The target is the head-tail connector protein from Bacillaceae, possibly a single domain of it: MKDDLLTLCKRQLRFEIDESDQDEDLNFLIESTKEELIKSGVEDDESKMYKRLVVLMVQKAYEGEETPKNLDKSIQALILKLKSW

The starting antibody Fv, with heavy chain (HC) and light chain (LC) each numbered sequentially, is: VH: QVQLVQSGAEVKKPGSSVKVSCKASGYTFELYAINWVRQAPGQGLEWMGWIDPLGDKAYYNPKFKGRVTITADKSTSTAYMELSSLRSEDTAVYYCARKGSVPGLKYWGQGTTVTVSS VL: DIVMTQSPDSLAVSLGERATINCRSSQSLDNEFGDTLLEWYQQKPGQPPKLLIYKGSSRASGVPDRFSGSGSGTDFTLTISSLQAEDVAVYYCFHFLQEPFTFGGGTKVEIK

In silico complex, binder last:
């Protein structure tokens, strides 16, 4: 069973799944994140690792400069891994 | 259509160096990693390293670190693998390869045979 | 380094019969997200390797249905359900969980 990116993002940001107030903003961030990744050479490879990367990048974009250093490090590690093979 | 075309066969003496080229076409070169894999005669496959052309950074199998240099030239869409201090056990076919949309090396060069003999 | 051990080293199978190739890794190839980072490659003489299976069990595009991958963790199987003449090749398992990435030693499949 695989949840879609919107659901995963809502869980990451601690929104209620049936609450839709943020859906338009989150879907915009999801799509812009995917576009940014394509421009960086990272495509949706159907992996859970890719979904996790998108979720973390959406969290970073949504929460702004409160991003801890380990979030950025996790993002960079996932990008590198998805580019290698 | 994605293509990787490698330079021709080489015969080298021990102690010298070889530089194999891998010319890419049919895609935006800098967006995809190039991996290098070799195969000695009658032997299995051995991963050597990869390069991210966009970031201009290479990563190596520690077995080859210090002897292998992987580079990319974005202006010519060409990746290079240089192996120095050649020994007879470096006799192999050397391949470049690129991943597809899913994990895994989908696109392979035709291979470059490097023979190291005295 | 993760060691990939294939068995058998060679296998002779009659046309139309099932061929089974095993691969064991020295540690789990599942990442923390639940992806299986195991691939199978086919190599025919004089040719580069060809990707058959990614993520342990997903067939690459253009790969016939007779090829299937199964397993997780440390134990993996490539099955050819009905061997064809064009399936004579060496088969390699491969992991990319962590660098260095490593291949198994290969399994040669022949027609009996």
């Amino acid at each position: 069973m695989k949840d879609d990116l919107l659901t995963l993002c809502k869980r990451q940001l601690r929104f209620e799944i049936d609450e839709s107030d943020q859906d338009e903003d989150l879907n915009f961030l999801i799509e812009s994140t995917k576009e940014e990744l394509i421009k960086s050479g990272v495509e949706d490879d159907e992996s859970k690792m890719y979904k996790r990367l998108v979720v973390l990048m959406v969290q970073k974009a949504y929460e702004g400069e409160e991003t801890p250093k380990n979030l950025d490090k996790s993002i960079q590690a996932l990008i590198l891994k998805l580019k290698s093979w | 259509q994605v293509q990787l075309v490698q330079s021709g066969a080489e015969v080298k003496k021990p102690g010298s160096s070889v530089k194999v080229s891998c010319k890419a076409s049919g895609y935006t070169f800098e967006l995809y990693a190039i991996n290098w894999v070799r195969q000695a005669p009658g032997q299995g496959l051995e991963w050597m390293g990869w390069i991210d052309p966009l970031g201009d950074k290479a990563y190596y199998n520690p077995k080859f670190k210090g002897r292998v240099t992987i580079t990319a030239d974005k202006s010519t869409s060409t990746a290079y693998m240089e192996l120095s201090s050649l020994r007879s056990e470096d006799t192999a076919v050397y391949y470049c390869a690129r991943k597809g949309s899913v994990p895994g090396l989908k696109y392979w060069g035709q291979g470059t045979t490097v023979t190291v003999s005295s | 380094d993760i060691v990939m051990t294939q068995s058998p080293d060679s296998l002779a199978v009659s046309l139309g019969e099932r061929a089974t190739i095993n691969c064991r890794s020295s540690q789990s190839l599942d990442n923390e997200f639940g992806d299986t980072l195991l691939e199978w490659y086919q190599q025919k003489p004089g040719q580069p390797p060809k990707l058959l299976i990614y993520k342990g069990s997903s067939r690459a595009s253009g790969v016939p249905d007779r090829f299937s991958g199964s397993g997780s963790g440390t134990d993996f199987t490539l099955t050819i359900s009905s061997l064809q003449a064009e399936d004579v090749a060496v088969y390699y398992c491969f992991h990319f969980l962590q660098e260095p990435f490593t291949f198994g030693g290969g399994t040669k499949v022949e027609i009996k």

All structures and outcomes here are computed predictions, untested by experiment.

The first mutant is HC Y32H, and its predicted affinity seems the same as that of the starting design. HC Tyr32, in CDR-H1, lies against target Glu43 and hydrogen bonds to it, whereas the shorter histidine only grazes target Gly41. The Glu43 contact therefore appears dispensable, and the starting design remains the current lead.

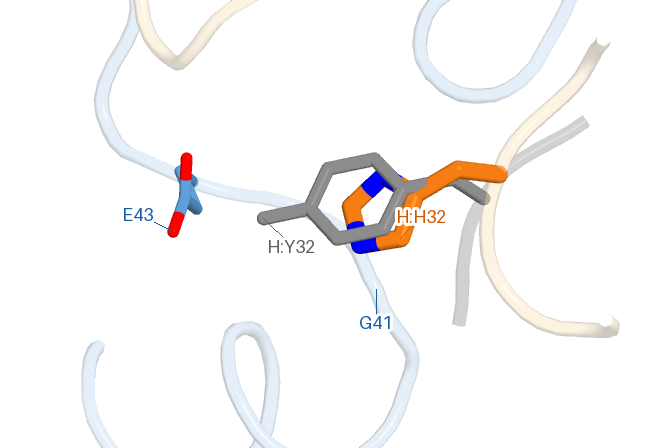
HC Y32H beside target Gly41 and Glu43, with the old side chain gray, the new one orange and target residues blue. Each close-up shows one of several predicted models, with close polar atoms joined by dashes; a bond that most other predictions lack is treated as absent in the text.

The HC A33I + LC L37K + LC F96Y mutant shows poorer predicted binding than the current lead. HC Ile33 rests on target Lys83 and Ser84, which alanine hardly reached. LC Lys37 brushes target Met49 and Trp85, where leucine had no stable contact, and LC Tyr96 keeps the phenylalanine's contact with Trp85. These contacts do not explain the loss, although added charge or polarity near hydrophobic side chains might.

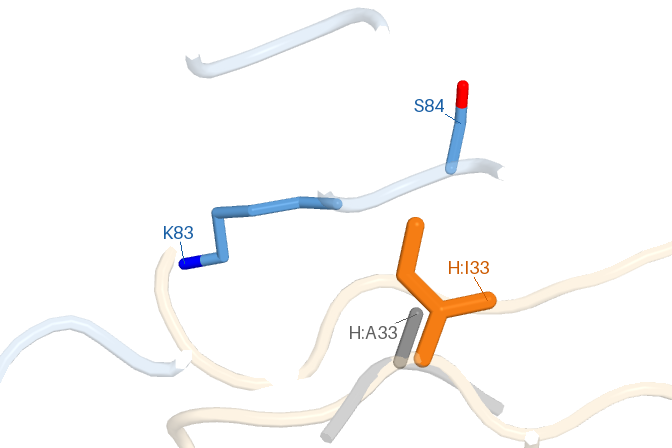
HC A33I with target Lys83 and Ser84.

Our model suggests that LC N31D enhances recognition of the target. Both side chains merely skim target Met49, but the surrounding contacts shift. LC Gly34 gains a backbone hydrogen bond to target Lys48, and HC Val102 settles against target Glu46, while LC Asp35 lets go of target Ser47 and the Met49 backbone. A negative charge plausibly suits CDR-L1, which faces target Lys48 and Arg52. This mutant becomes the current lead.

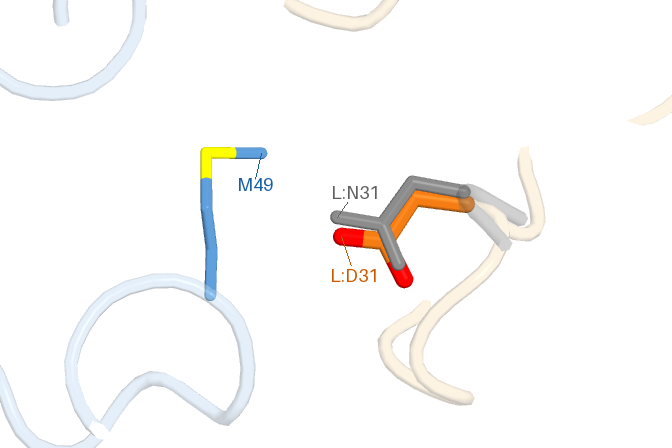
LC N31D next to target Met49.

Once HC W50Q + HC P103R + LC F33A is made, the predicted interaction is severely undermined. The mutant cannot be placed reliably, so we can only consider what it removes. HC Trp50 covered target Leu80, Lys83 and Ser84, and HC Pro103 touched target Asp45 and Trp85. LC Phe33 lay across target Lys48, Met49, Arg52 and Leu78. Losing broad aromatic surfaces from both chains is a likely cause, though the swaps cannot be separated.

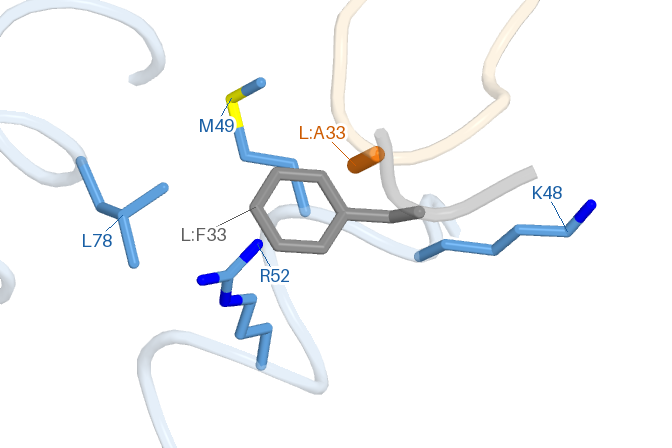
LC F33A with target Lys48, Met49, Arg52 and Leu78.

The model's output for HC L31Y + HC Y59W + LC G34N is greatly impaired binding. HC Tyr31 keeps the leucine's contact with target Gly41 and adds Lys39, while HC Trp59 sits on target Leu80 as tyrosine did. LC Asn34 loses the glycine's backbone hydrogen bond to target Lys48, although LC Asp35 gains a salt bridge to that lysine. Glycine may permit a loop shape that asparagine disfavors, but any of these swaps could contribute.

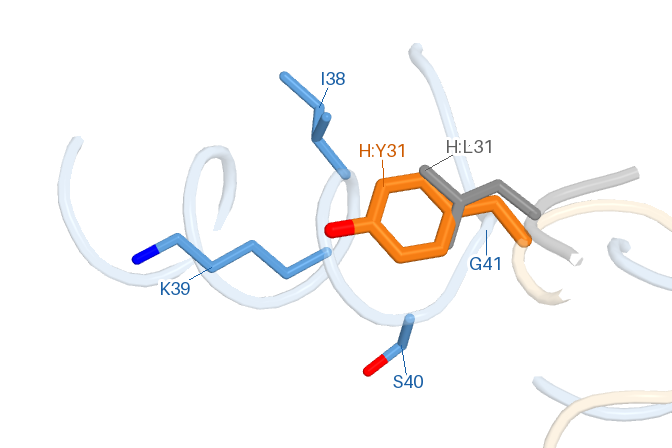
HC L31Y facing target Ile38, Lys39, Ser40 and Gly41.

For HC A33E + HC W50Y + HC G104F, predicted affinity seems far lower than that of the current lead. Again, no dependable binding arrangement emerges. HC Ala33 and Gly104 were small residues at the edge of target Lys83 and Trp85, respectively, so larger ones may crowd the site. Tyrosine may also cover target Leu80, Lys83 and Ser84 less well than HC Trp50 did.

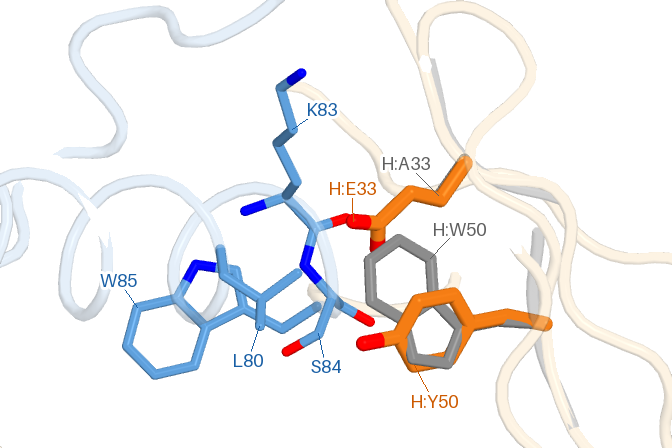
HC W50Y + HC A33E laid onto the earlier design's pose, with target Leu80, Lys83, Ser84 and Trp85.

The single mutant HC L31Y shows poorer binding in the prediction. The tyrosine leans on target Lys39 and gives up the leucine's contact with Gly41, so a bulky ring may fit this edge poorly. The loss is smaller than when HC Y59W + LC G34N accompanied it, suggesting that at least one of those swaps adds its own cost.

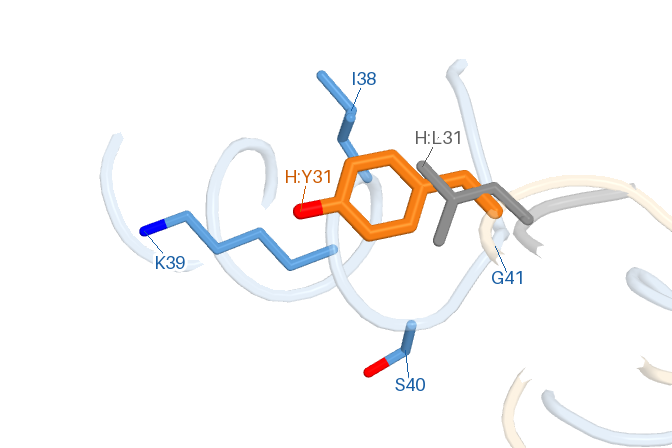
HC L31Y alone, with target Ile38, Lys39, Ser40 and Gly41.

The model suggests that HC A33T + LC F96R + LC E99K strongly hinders recognition. HC Thr33, like alanine, makes only glancing contact around target Lys83. LC Arg96 still lies against target Trp85 and hydrogen bonds to its backbone, but the position's backbone bond to target Lys81 disappears. LC Lys99 loses the glutamate's faint touch on target Ser84, and HC Trp50 comes away from target Leu80 and Lys83. Extra positive charge in CDR-L3 is probably unwelcome near these lysines.

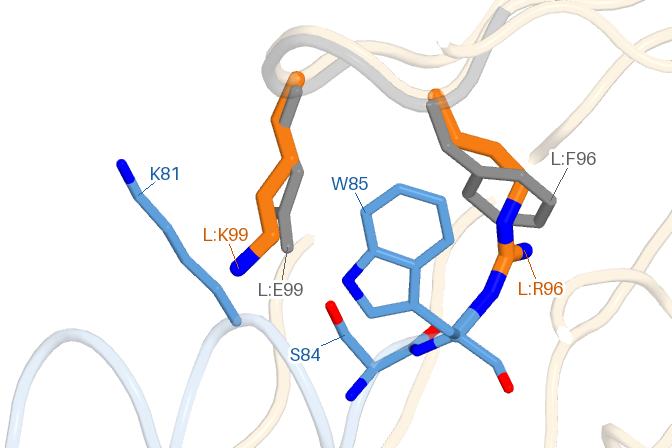
LC F96R + LC E99K with target Lys81, Ser84 and Trp85.

With HC Y59I + LC L97E + LC F101E in place, the modelled interaction is much weakened. HC Tyr59 rested on target Leu80, the LC Leu97 backbone bonded to target Lys81, and LC Phe101 lay against target Ser84. None of the replacements holds a stable contact, and HC Trp50 also loses target Lys83. Acidic residues might seem attractive near lysines, but here they apparently cannot replace close nonpolar packing.

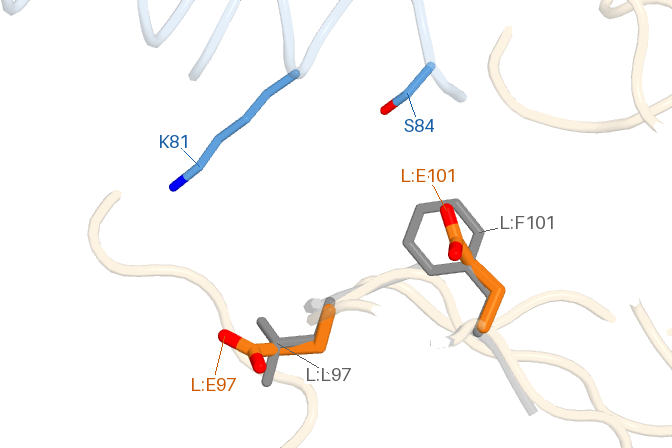
LC L97E + LC F101E with target Lys81 and Ser84.

For HC Y32H, now made in the LC N31D background, the model returns essentially unaltered binding. Histidine only brushes target Glu43, losing the tyrosine's hydrogen bond. HC Pro103 also leaves target Trp85, and LC Phe96 loses its backbone bond to target Lys81. These contacts seem to matter little, and the current lead stays.

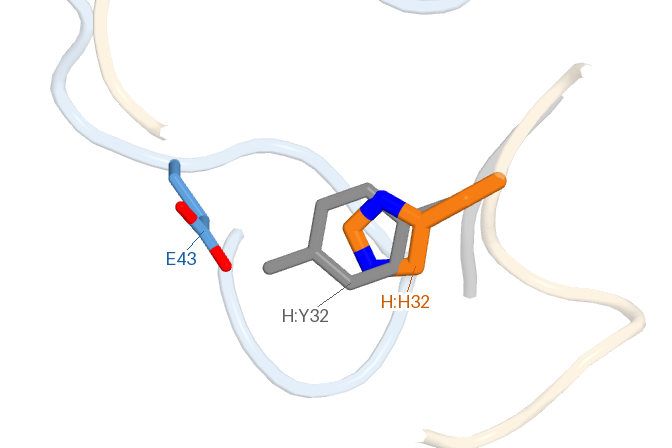
HC Y32H near target Glu43.

The HC P53I + HC G100S + HC L105K mutant seemingly has higher predicted affinity than the current lead. HC positions 53 and 105 make no stable target contact before or after. In CDR-H3, HC Gly100 only grazed target Glu43, but Ser100 hydrogen bonds to the backbone of target Trp85, including through its own backbone. HC Asn35 now bonds to the target Ser84 backbone and joins HC Val37 against Trp85. Meanwhile, HC Val102 leaves target Glu46, and HC Pro103 leaves target Asp45 and Trp85.

The terminal tryptophan appears to sit deeper between the chains. Serine offers the most direct explanation, but the other swaps could reshape their loops, so credit belongs to the set. This mutant becomes the current lead.

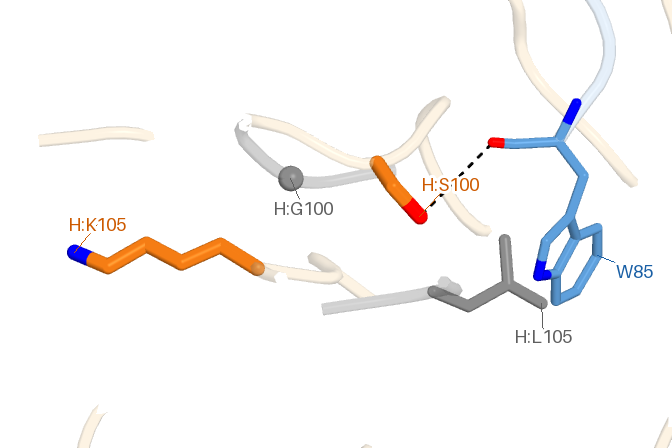
HC G100S + HC L105K with target Trp85.

The LC D35Y mutant shows weaker predicted binding. LC Asp35 nestled against target Ser47 and Lys48 and hydrogen bonded to the Lys48 backbone, whereas tyrosine finds no lasting contact. New contacts, from HC Val102 to target Glu43 and LC Leu37 to target Met49, do not compensate. A small carboxylate probably suits the exposed backbone NH groups at the start of this helix better than a large ring.

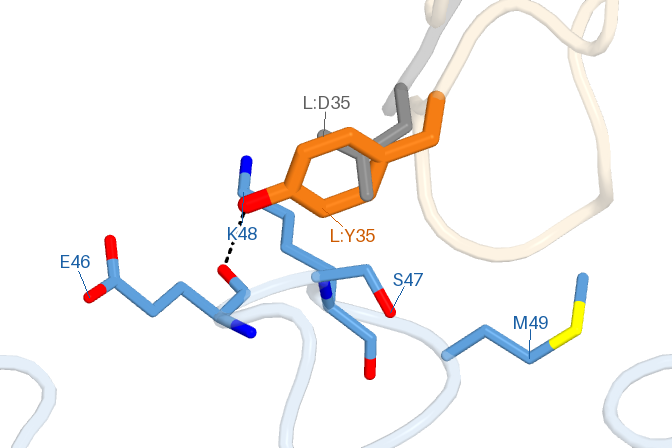
LC D35Y with target Glu46, Ser47, Lys48 and Met49.

According to the model, HC L31I + HC N35T + HC L54K has little effect on recognition. HC Ile31 keeps target Lys39 but loses Gly41. HC Thr35 stays against target Trp85 without the asparagine's bond to the Ser84 backbone. HC Lys54 trades the leucine's contact with target Ser40 for a hydrogen bond to the Lys39 backbone. Around Trp85, HC Val37 and Trp47 lose contact while HC Ala97 gains it. Gains and losses may balance, and the current lead is kept.

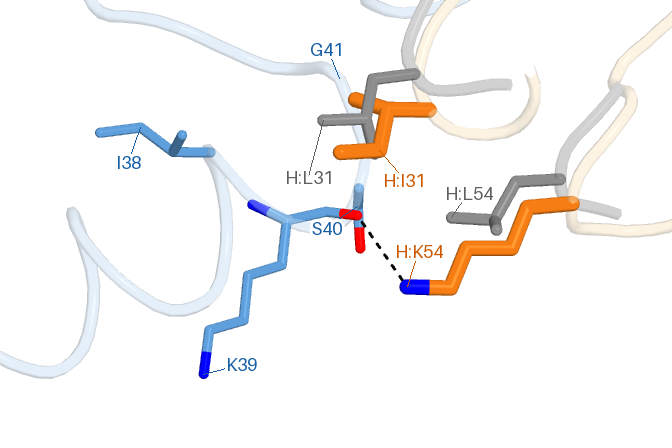
HC L31I + HC L54K with target Ile38, Lys39, Ser40 and Gly41.

After HC Y59H, the predicted interaction is preserved at about the level of the current lead, which stays in place. Histidine rests on target Leu80 just as tyrosine did, so a smaller flat ring seems sufficient at this CDR-H2 position.

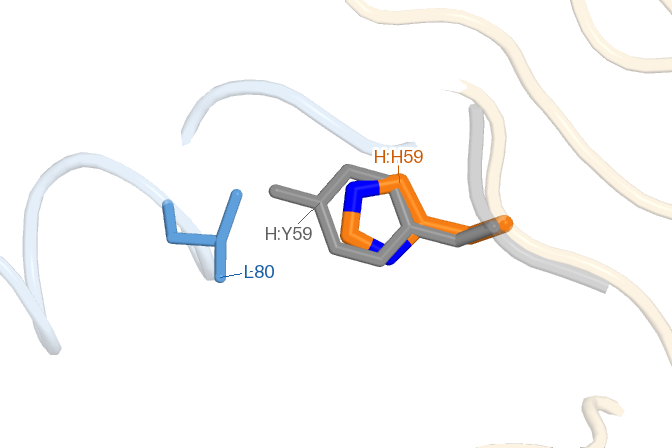
HC Y59H with target Leu80.

The model's output for HC Y32N + HC D52Y + LC F33L is impaired binding. HC Asn32 no longer reaches target Glu43. HC Tyr52 lies against target Leu80 and Lys83 but cannot form the aspartate's salt bridge with Lys83. LC Leu33 retains target Lys48, Met49 and Arg52 but falls short of Leu78. Because HC Y32H tolerated a weakened Glu43 contact, the lost salt bridge and the smaller LC side chain are the likelier causes.

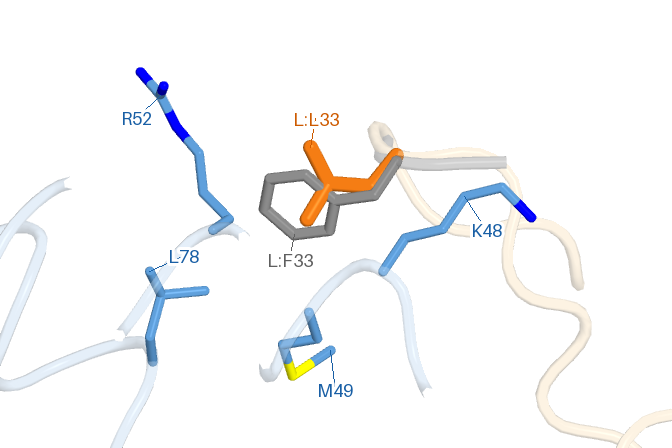
LC F33L with target Lys48, Met49, Arg52 and Leu78.

The best design overall carries LC N31D + HC P53I + HC G100S + HC L105K and is predicted to bind far better than the start: VH: QVQLVQSGAEVKKPGSSVKVSCKASGYTFELYAINWVRQAPGQGLEWMGWIDILGDKAYYNPKFKGRVTITADKSTSTAYMELSSLRSEDTAVYYCARKSSVPGKKYWGQGTTVTVSS VL: DIVMTQSPDSLAVSLGERATINCRSSQSLDDEFGDTLLEWYQQKPGQPPKLLIYKGSSRASGVPDRFSGSGSGTDFTLTISSLQAEDVAVYYCFHFLQEPFTFGGGTKVEIK

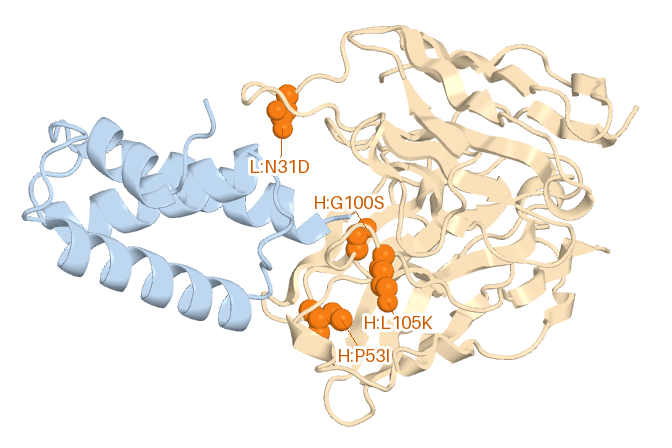
The whole final complex, with the target pale blue, the binder pale orange and side chains that differ from the start as orange spheres.

For this target, the predictions favor enclosing Trp85 between the antibody chains. HC Val37, Trp47 and Trp108 and LC Phe94, Phe96 and Phe101 supply nonpolar walls, while HC Ser100 and Lys106 and LC Glu39 and Tyr41 supply hydrogen bonds. Beside this pocket, target Leu80, Lys83 and Ser84 appear to want a broad aromatic at HC 50, an acid at HC 52 and a ring such as tyrosine or histidine at HC 59. The patch around target Lys48, Met49, Arg52 and Leu78 favors phenylalanine at LC 33, aspartates at LC 31 and 35, and probably glycine at LC 34.

There is more freedom at HC 32, facing target Glu43. The clearest swaps to avoid are tyrosines at HC 31 and LC 35, each predicted to weaken binding on its own. On the less certain evidence of combined swaps, the predictions also discourage enlarging HC Ala33 or Gly104, shrinking HC Trp50 or LC Phe33, and replacing the hydrophobic residues of CDR-L3 with charged ones.